A nanobody against a Hyphomicrobiales transcriptional regulator

The target is a transcriptional regulator protein from Hyphomicrobiales, possibly a single domain of it: MEHCHVSPKLLDLYRDDKMTFEQLSAFTVSDDYERQEQVWNGLPSWDRHASWIKSSLLTDELPASKGE

The starting nanobody, numbered sequentially along its chain: DVQLVESGGGLVHPGGSLRLSCAASGRTFRIAKMGWFRQAPGKDREFVAAINLRDDTTYYADSVQGRFTISRDNDKNSVYLQMNSLKPEDTAVYYCAATLVIRSGRIIRFEYYWGRGTQVTVSS

Predicted starting complex, target first:
Amino acid sequence: MEHCHVSPKLLDLYRDDKMTFEQLSAFTVSDDYERQEQVWNGLPSWDRHASWIKSSLLTDELPASKGE
Amino acid sequence: DVQLVESGGGLVHPGGSLRLSCAASGRTFRIAKMGWFRQAPGKDREFVAAINLRDDTTYYADSVQGRFTISRDNDKNSVYLQMNSLKPEDTAVYYCAATLVIRSGRIIRFEYYWGRGTQVTVSS
Repeated sequence: MEHCHVSPKLLDLYRDDKMTFEQLSAFTVSDDYERQEQVWNGLPSWDRHASWIKSSLLTDELPASKGE
Repeated sequence: DVQLVESGGGLVHPGGSLRLSCAASGRTFRIAKMGWFRQAPGKDREFVAAINLRDDTTYYADSVQGRFTISRDNDKNSVYLQMNSLKPEDTAVYYCAATLVIRSGRIIRFEYYWGRGTQVTVSS
């Protein structure tokens, strides 16, 4: 049972001081480790704000619940 | 596919204000975030401000927090950066950026589009 819901690879980055706690916490909104890793690897270092990481993991084109 | 055109740069004295504009055109329906980056001579490009177009959440670099305000115009696919209390260290070329989130099955990928930049010079 994984209490933190974060990929082991990303946990290693946190332990190595290559990720802040705020960034690590943002990944917990998803339990999909592959998606977490895709978001981290796909965002350049200058665009890895915790709020944007969280939003990127929560953004879902399906369902288009409104207006689009 | 997405084109970004900046305007509003110029020369201003310390303490002054400028308002930058960025208009997006092309296939804009996939733009998830728009924002501003800047690059001073001899330095790396750095983040300034961004807005999430889904929920209007705003993001600011510490160096501009409280002085700069990002906003948008939903009807025109445009974002604005109001820059107040300008300092010489704000001197840079300011680039508009758009972030697209591309999804294909389980794959998530980010694409970035950049404008050509607009010069902001703060000099006494």

The structures and binding effects described here may be plausible, but all are computed predictions, not measurements.

1. We begin with Y59G/R106F. The binder's Y59, in CDR2, rests against target S51 and W52, while its R106, in CDR3, forms salt bridges with target D32 and E34. Predicted affinity decreases sharply, and the variant has no reliable pose. Glycine gives up an aromatic surface and phenylalanine cannot pair with acids, so either replacement could be responsible.

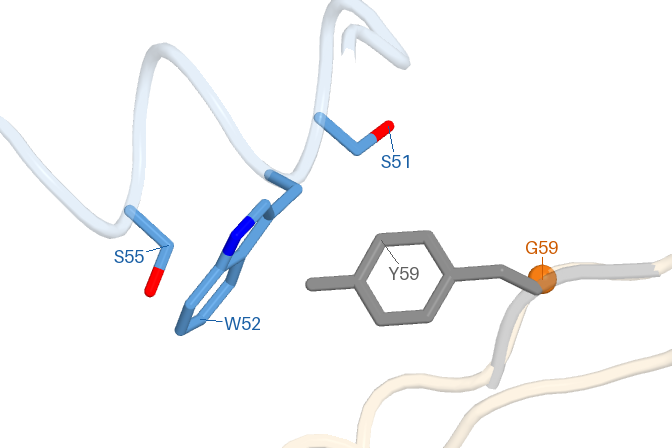
Y59G near target S51, W52 and S55, laid onto the earlier design's pose, with the old side chain gray, the new one orange and target residues blue. Dashes in these pictures mark polar contacts in a single prediction; the text counts only contacts that most of the models share.

2. Next comes F110L, in CDR3, where the phenylalanine lies against target V39, G42, L43 and S56. The modelled interaction gets much weaker, with no dependable placement of the binder. Leucine is still hydrophobic, but it probably cannot fill this patch as a flat ring does.

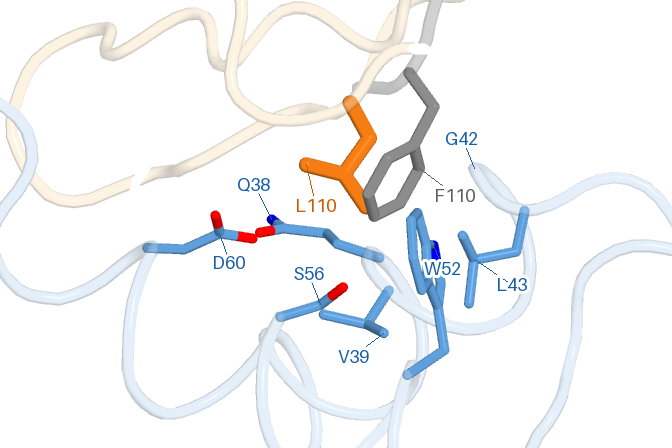
F110L, with target V39, G42, L43, W52 and S56 among the residues drawn.

3. F110Y adds a hydroxyl to that same ring beside target V39 and L43. Predicted affinity decreases steeply, and the pose is uncertain. Being aromatic is evidently not enough: the largely nonpolar site may offer neither room nor a partner for the hydroxyl.

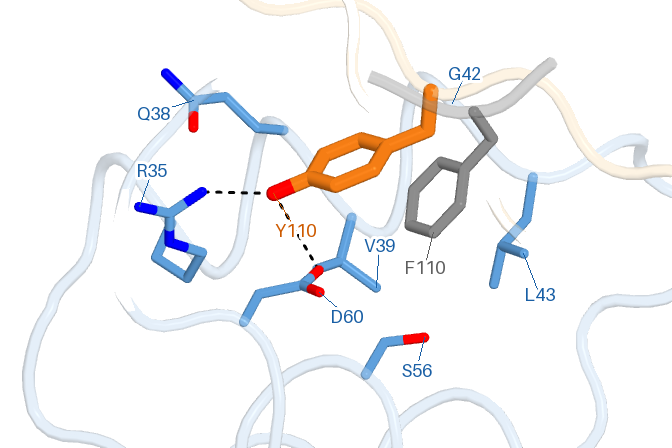
F110Y, with target R35, V39, G42, L43 and S56 among the residues drawn.

4. S104R replaces a CDR3 serine that has no steady contact with the target. Predicted affinity is essentially unchanged. The arginine finds no lasting partner either, which may explain the indifference, and binder T99 loses its contact with target W52. The starting design remains the current lead.

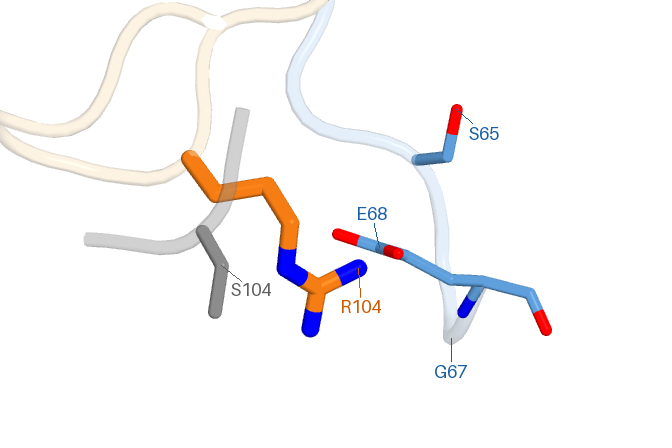
S104R, shown with target S65, G67 and E68.

5. K33Q/R103V changes two loops. Binder K33, in CDR1, forms a salt bridge with target D47 and leans on W52. Binder R103, in CDR3, touches target T59 and hydrogen-bonds to the S56 backbone, but sits near the like charge of R35. The modelled interaction gets weaker, and no trustworthy pose emerges. Losing the salt bridge is a plausible cause, though the two replacements are not separated here.

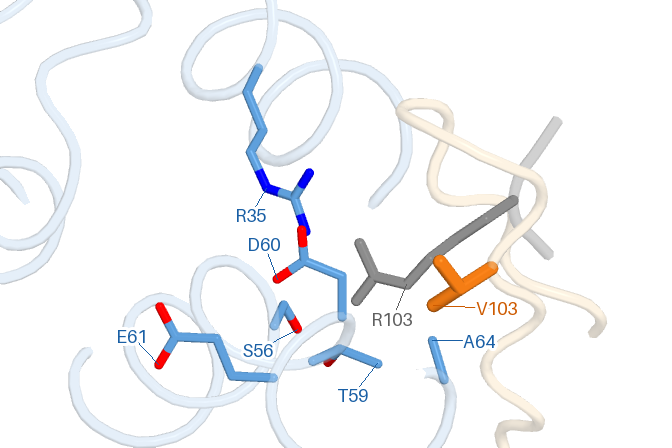
R103V, with target R35, S56, T59, D60 and E61 among the residues drawn.

6. Y112R replaces a CDR3 tyrosine that lies against target P44, W46 and D47 and hydrogen-bonds to D47. We see a large decrease in predicted affinity, without a settled pose. Arginine could in principle pair with the aspartate, but it presumably makes a poor substitute for a ring beside proline and tryptophan.

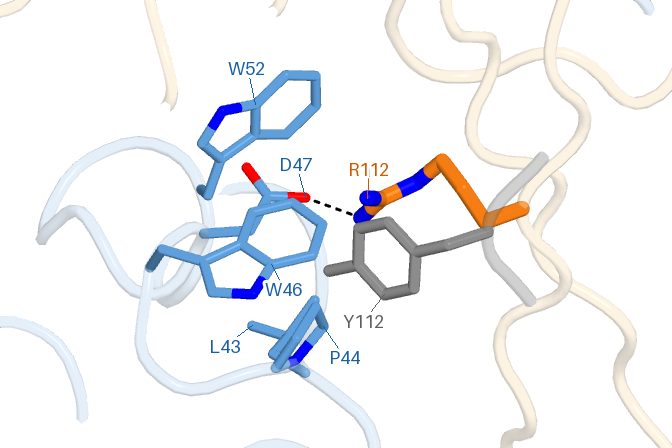
Y112R, shown with target L43, P44, W46, D47 and W52.

7. R103V/G105R removes the binder's arginine near target R35, S56 and T59, and adds one at a CDR3 glycine with no steady contact. Predicted affinity increases, and this variant becomes the current lead. V103 lies against target T59, D60 and E61, and R105 makes a backbone hydrogen bond to E61. Binder R30, R54 and V101 gain contacts with target L62 or T59, while binder Y59 slips off S51. Relieving the repulsion from R35 may help the loop settle along this acidic stretch, but neither replacement can take the credit alone.

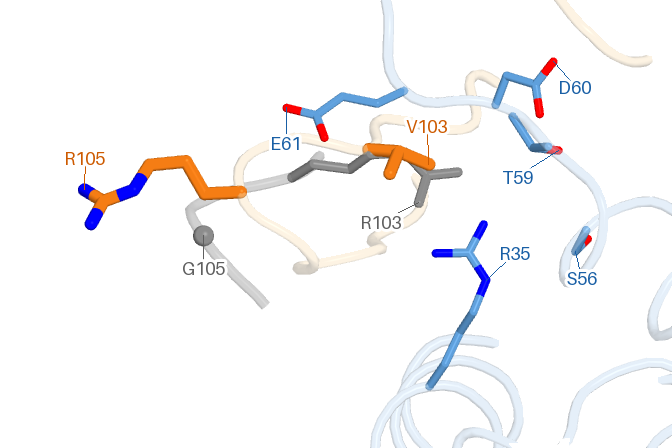
R103V/G105R, shown with target R35, S56, T59, D60 and E61.

8. Now consider Y59R. In the current lead, this binder tyrosine contacts target H49 and W52. The modelled interaction gets far weaker, and the binder cannot be placed with confidence. A flexible, charged side chain probably suits these two rings less well, which also suggests that losing the tyrosine mattered in the first variant.

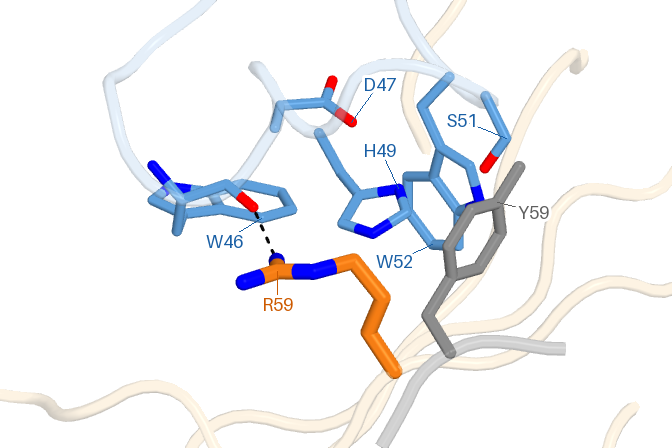
Y59R, shown with target W46, D47, H49, S51 and W52.

9. T99D/Y112N alters two CDR3 residues: T99 only grazes target D47 and W52, while Y112 holds its place against P44, W46 and D47. Predicted affinity decreases greatly, leaving no credible pose. Asparagine lacks the ring, and the new aspartate may repel target D47; we cannot apportion the loss.

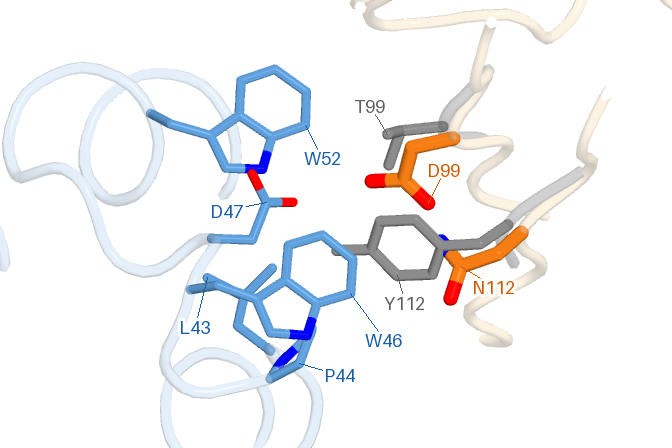
T99D/Y112N, laid onto the earlier design's pose, with target L43, P44, W46, D47 and W52.

10. We return to S104R, now in a binder carrying V103 and R105, where the serine just brushes target E61. This time the modelled interaction gets stronger, and the variant becomes the current lead. The arginine itself also only brushes E61, but binder V103 gains a backbone-to-backbone hydrogen bond with target L62. The benefit may come from loop positioning or from general attraction to nearby acids. The same replacement was neutral in the starting design, so its neighbours appear to matter.

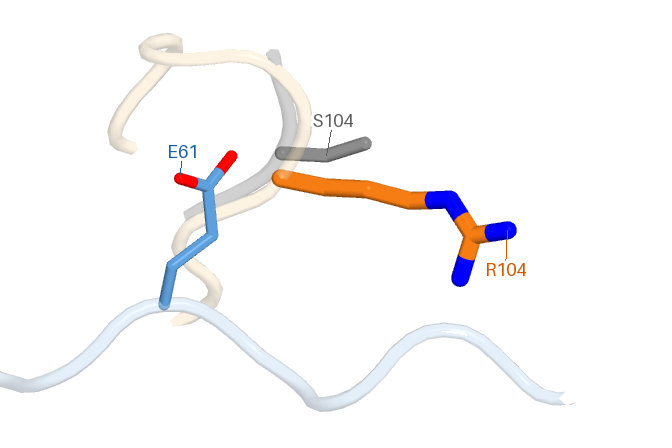
S104R, shown with target E61.

11. Y112M puts methionine in place of the binder tyrosine that contacts target P44, W46 and D47. Predicted affinity decreases by a wide margin, and the pose is unresolved. Hydrophobic bulk alone seems insufficient, since methionine supplies neither the flat ring nor the hydroxyl.

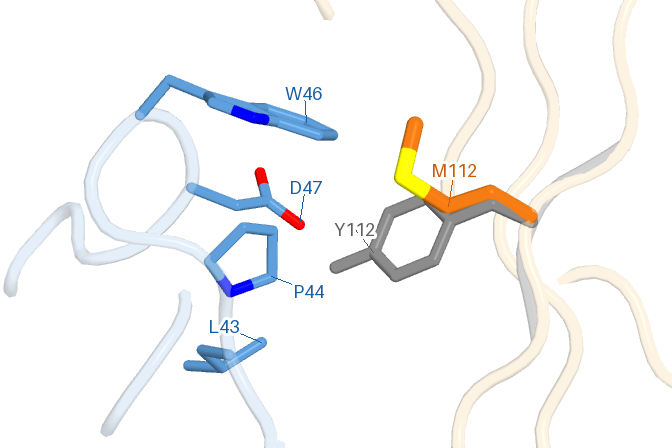
Y112M, laid onto the earlier design's pose, with target L43, P44, W46 and D47.

12. Y112A trims that tyrosine, again beside target P44, W46 and D47, to a methyl group. The modelled interaction gets much weaker, with no convincing pose. Charged, polar, hydrophobic and small substitutes have now all accompanied large losses, suggesting that the tyrosine's combination of shape and hydrogen bonding is what counts.

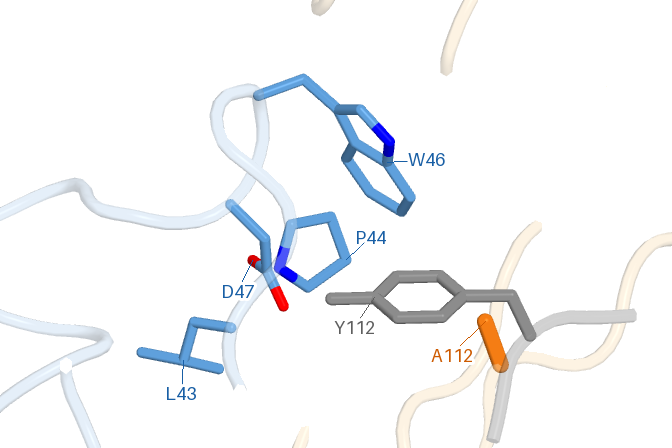
Y112A, shown with target L43, P44, W46 and D47.

13. R104G/I107S replaces two CDR3 residues with only glancing contacts, to target E61 and Q38 respectively. Predicted affinity decreases. The new residues keep those faint contacts, and binder V103 gains one with target D60, but it loses its backbone bond to L62. Binder R106 also loses its salt bridge with target D32 and its backbone bond to E61. One or both of the old residues probably help hold the loop in shape for its neighbours.

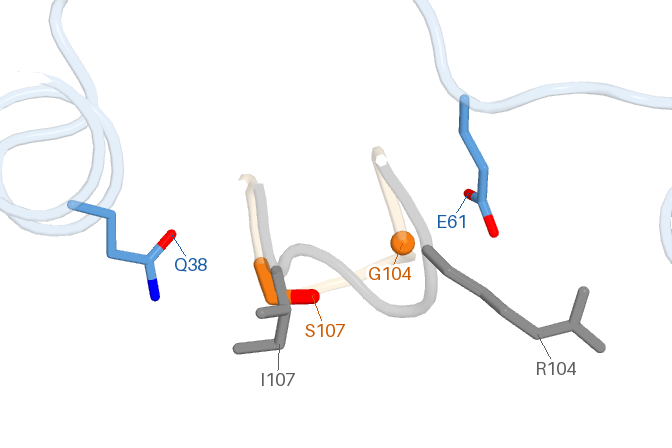
R104G/I107S, shown with target Q38 and E61.

14. N52I replaces a CDR2 asparagine that touches the target's W52 and hydrogen-bonds to its S55. Predicted affinity increases, giving us a new current lead. The isoleucine nestles against target S51, W52 and S55, and binder R54, Y59 and F110 gain contacts with target L58, S51 and W52, respectively. Binder F47 loses target H49, I108 loses V39, and Y59 gives up a hydrogen bond to S51. On balance, nonpolar coverage around the tryptophan seems worth more than the hydrogen bonds surrendered.

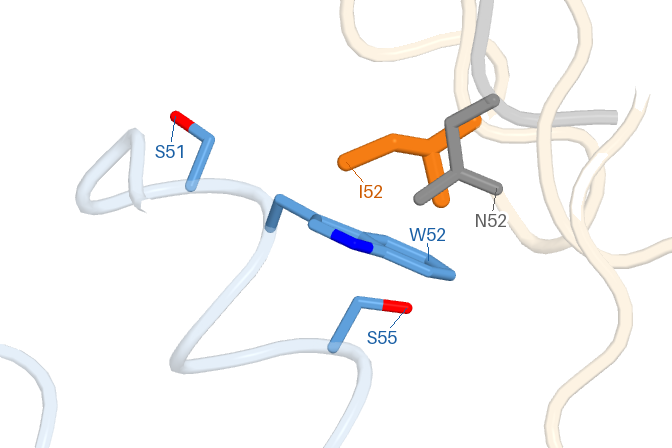
N52I, shown with target S51, W52 and S55.

15. K33H/I107V replaces the binder lysine that pairs with target D47 and leans on W52, along with the isoleucine that skims target Q38. The modelled interaction gets far weaker. H33 still touches target W52 and hydrogen-bonds to W52 and S55, but the salt bridge is gone; V107 skims Q38 as before. Both variants lacking K33 lose predicted affinity, which points to its charge, although each carries a second replacement.

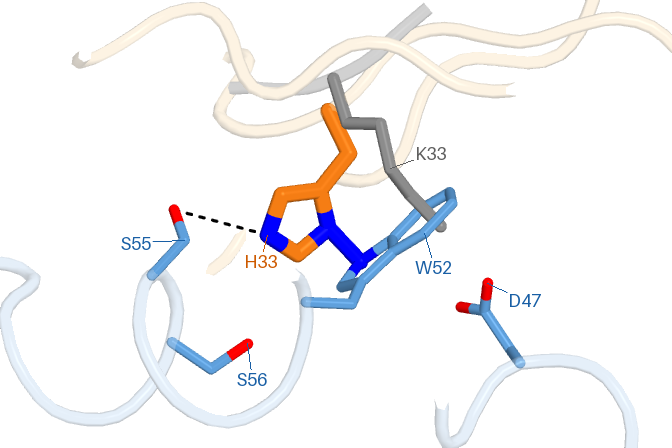
K33H, shown with target D47, W52, S55 and S56.

16. V101I adds one carbon to a CDR3 valine that sits against target W52 and T59. Predicted affinity stays about level. The isoleucine keeps both contacts and reaches target S56, but binder V103 loses T59, so gain and loss may cancel. The current lead keeps its valine.

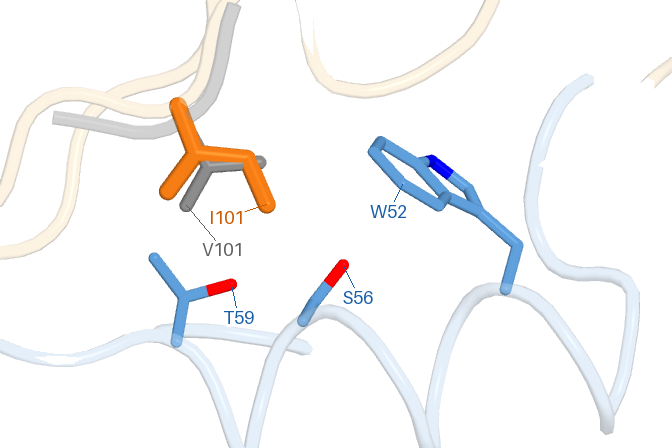
V101I, shown with target W52, S56 and T59.

The best design overall carries N52I/R103V/S104R/G105R, and has a confidently modelled interface and much higher predicted affinity than the start: DVQLVESGGGLVHPGGSLRLSCAASGRTFRIAKMGWFRQAPGKDREFVAAIILRDDTTYYADSVQGRFTISRDNDKNSVYLQMNSLKPEDTAVYYCAATLVIVRRRIIRFEYYWGRGTQVTVSS

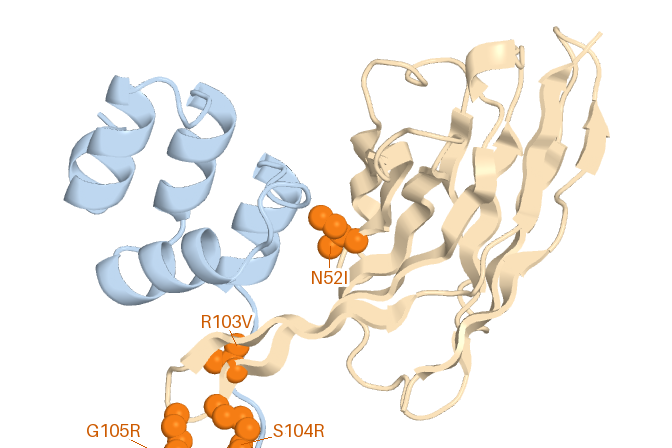
The whole final complex, with the target pale blue, the binder pale orange and the side chains that differ from the start as orange spheres.

So what does this target want? The predictions favor close, largely nonpolar coverage of its W52, supplied by binder I52, V101 and their neighbours. They favor phenylalanine at binder 110 against target V39, G42 and L43, and tyrosine at 112 against P44, W46 and D47, with framework F37 and W114 also covering W46. Tyrosine is preferred at binder 59, beside target H49 and S51, and lysine probably at 33, paired with D47.

Along target T59 to L62, the predictions favor valine at binder 103 followed by arginines at 104 through 106. This segment makes several backbone hydrogen bonds, while R106 also pairs with target D32. The changes to avoid are replacing the aromatic residues at 59, 110 and 112, even conservatively at 110, and, less certainly, removing the charge at 33, keeping a positive charge beside target R35, or stripping loop side chains merely because they make little direct contact.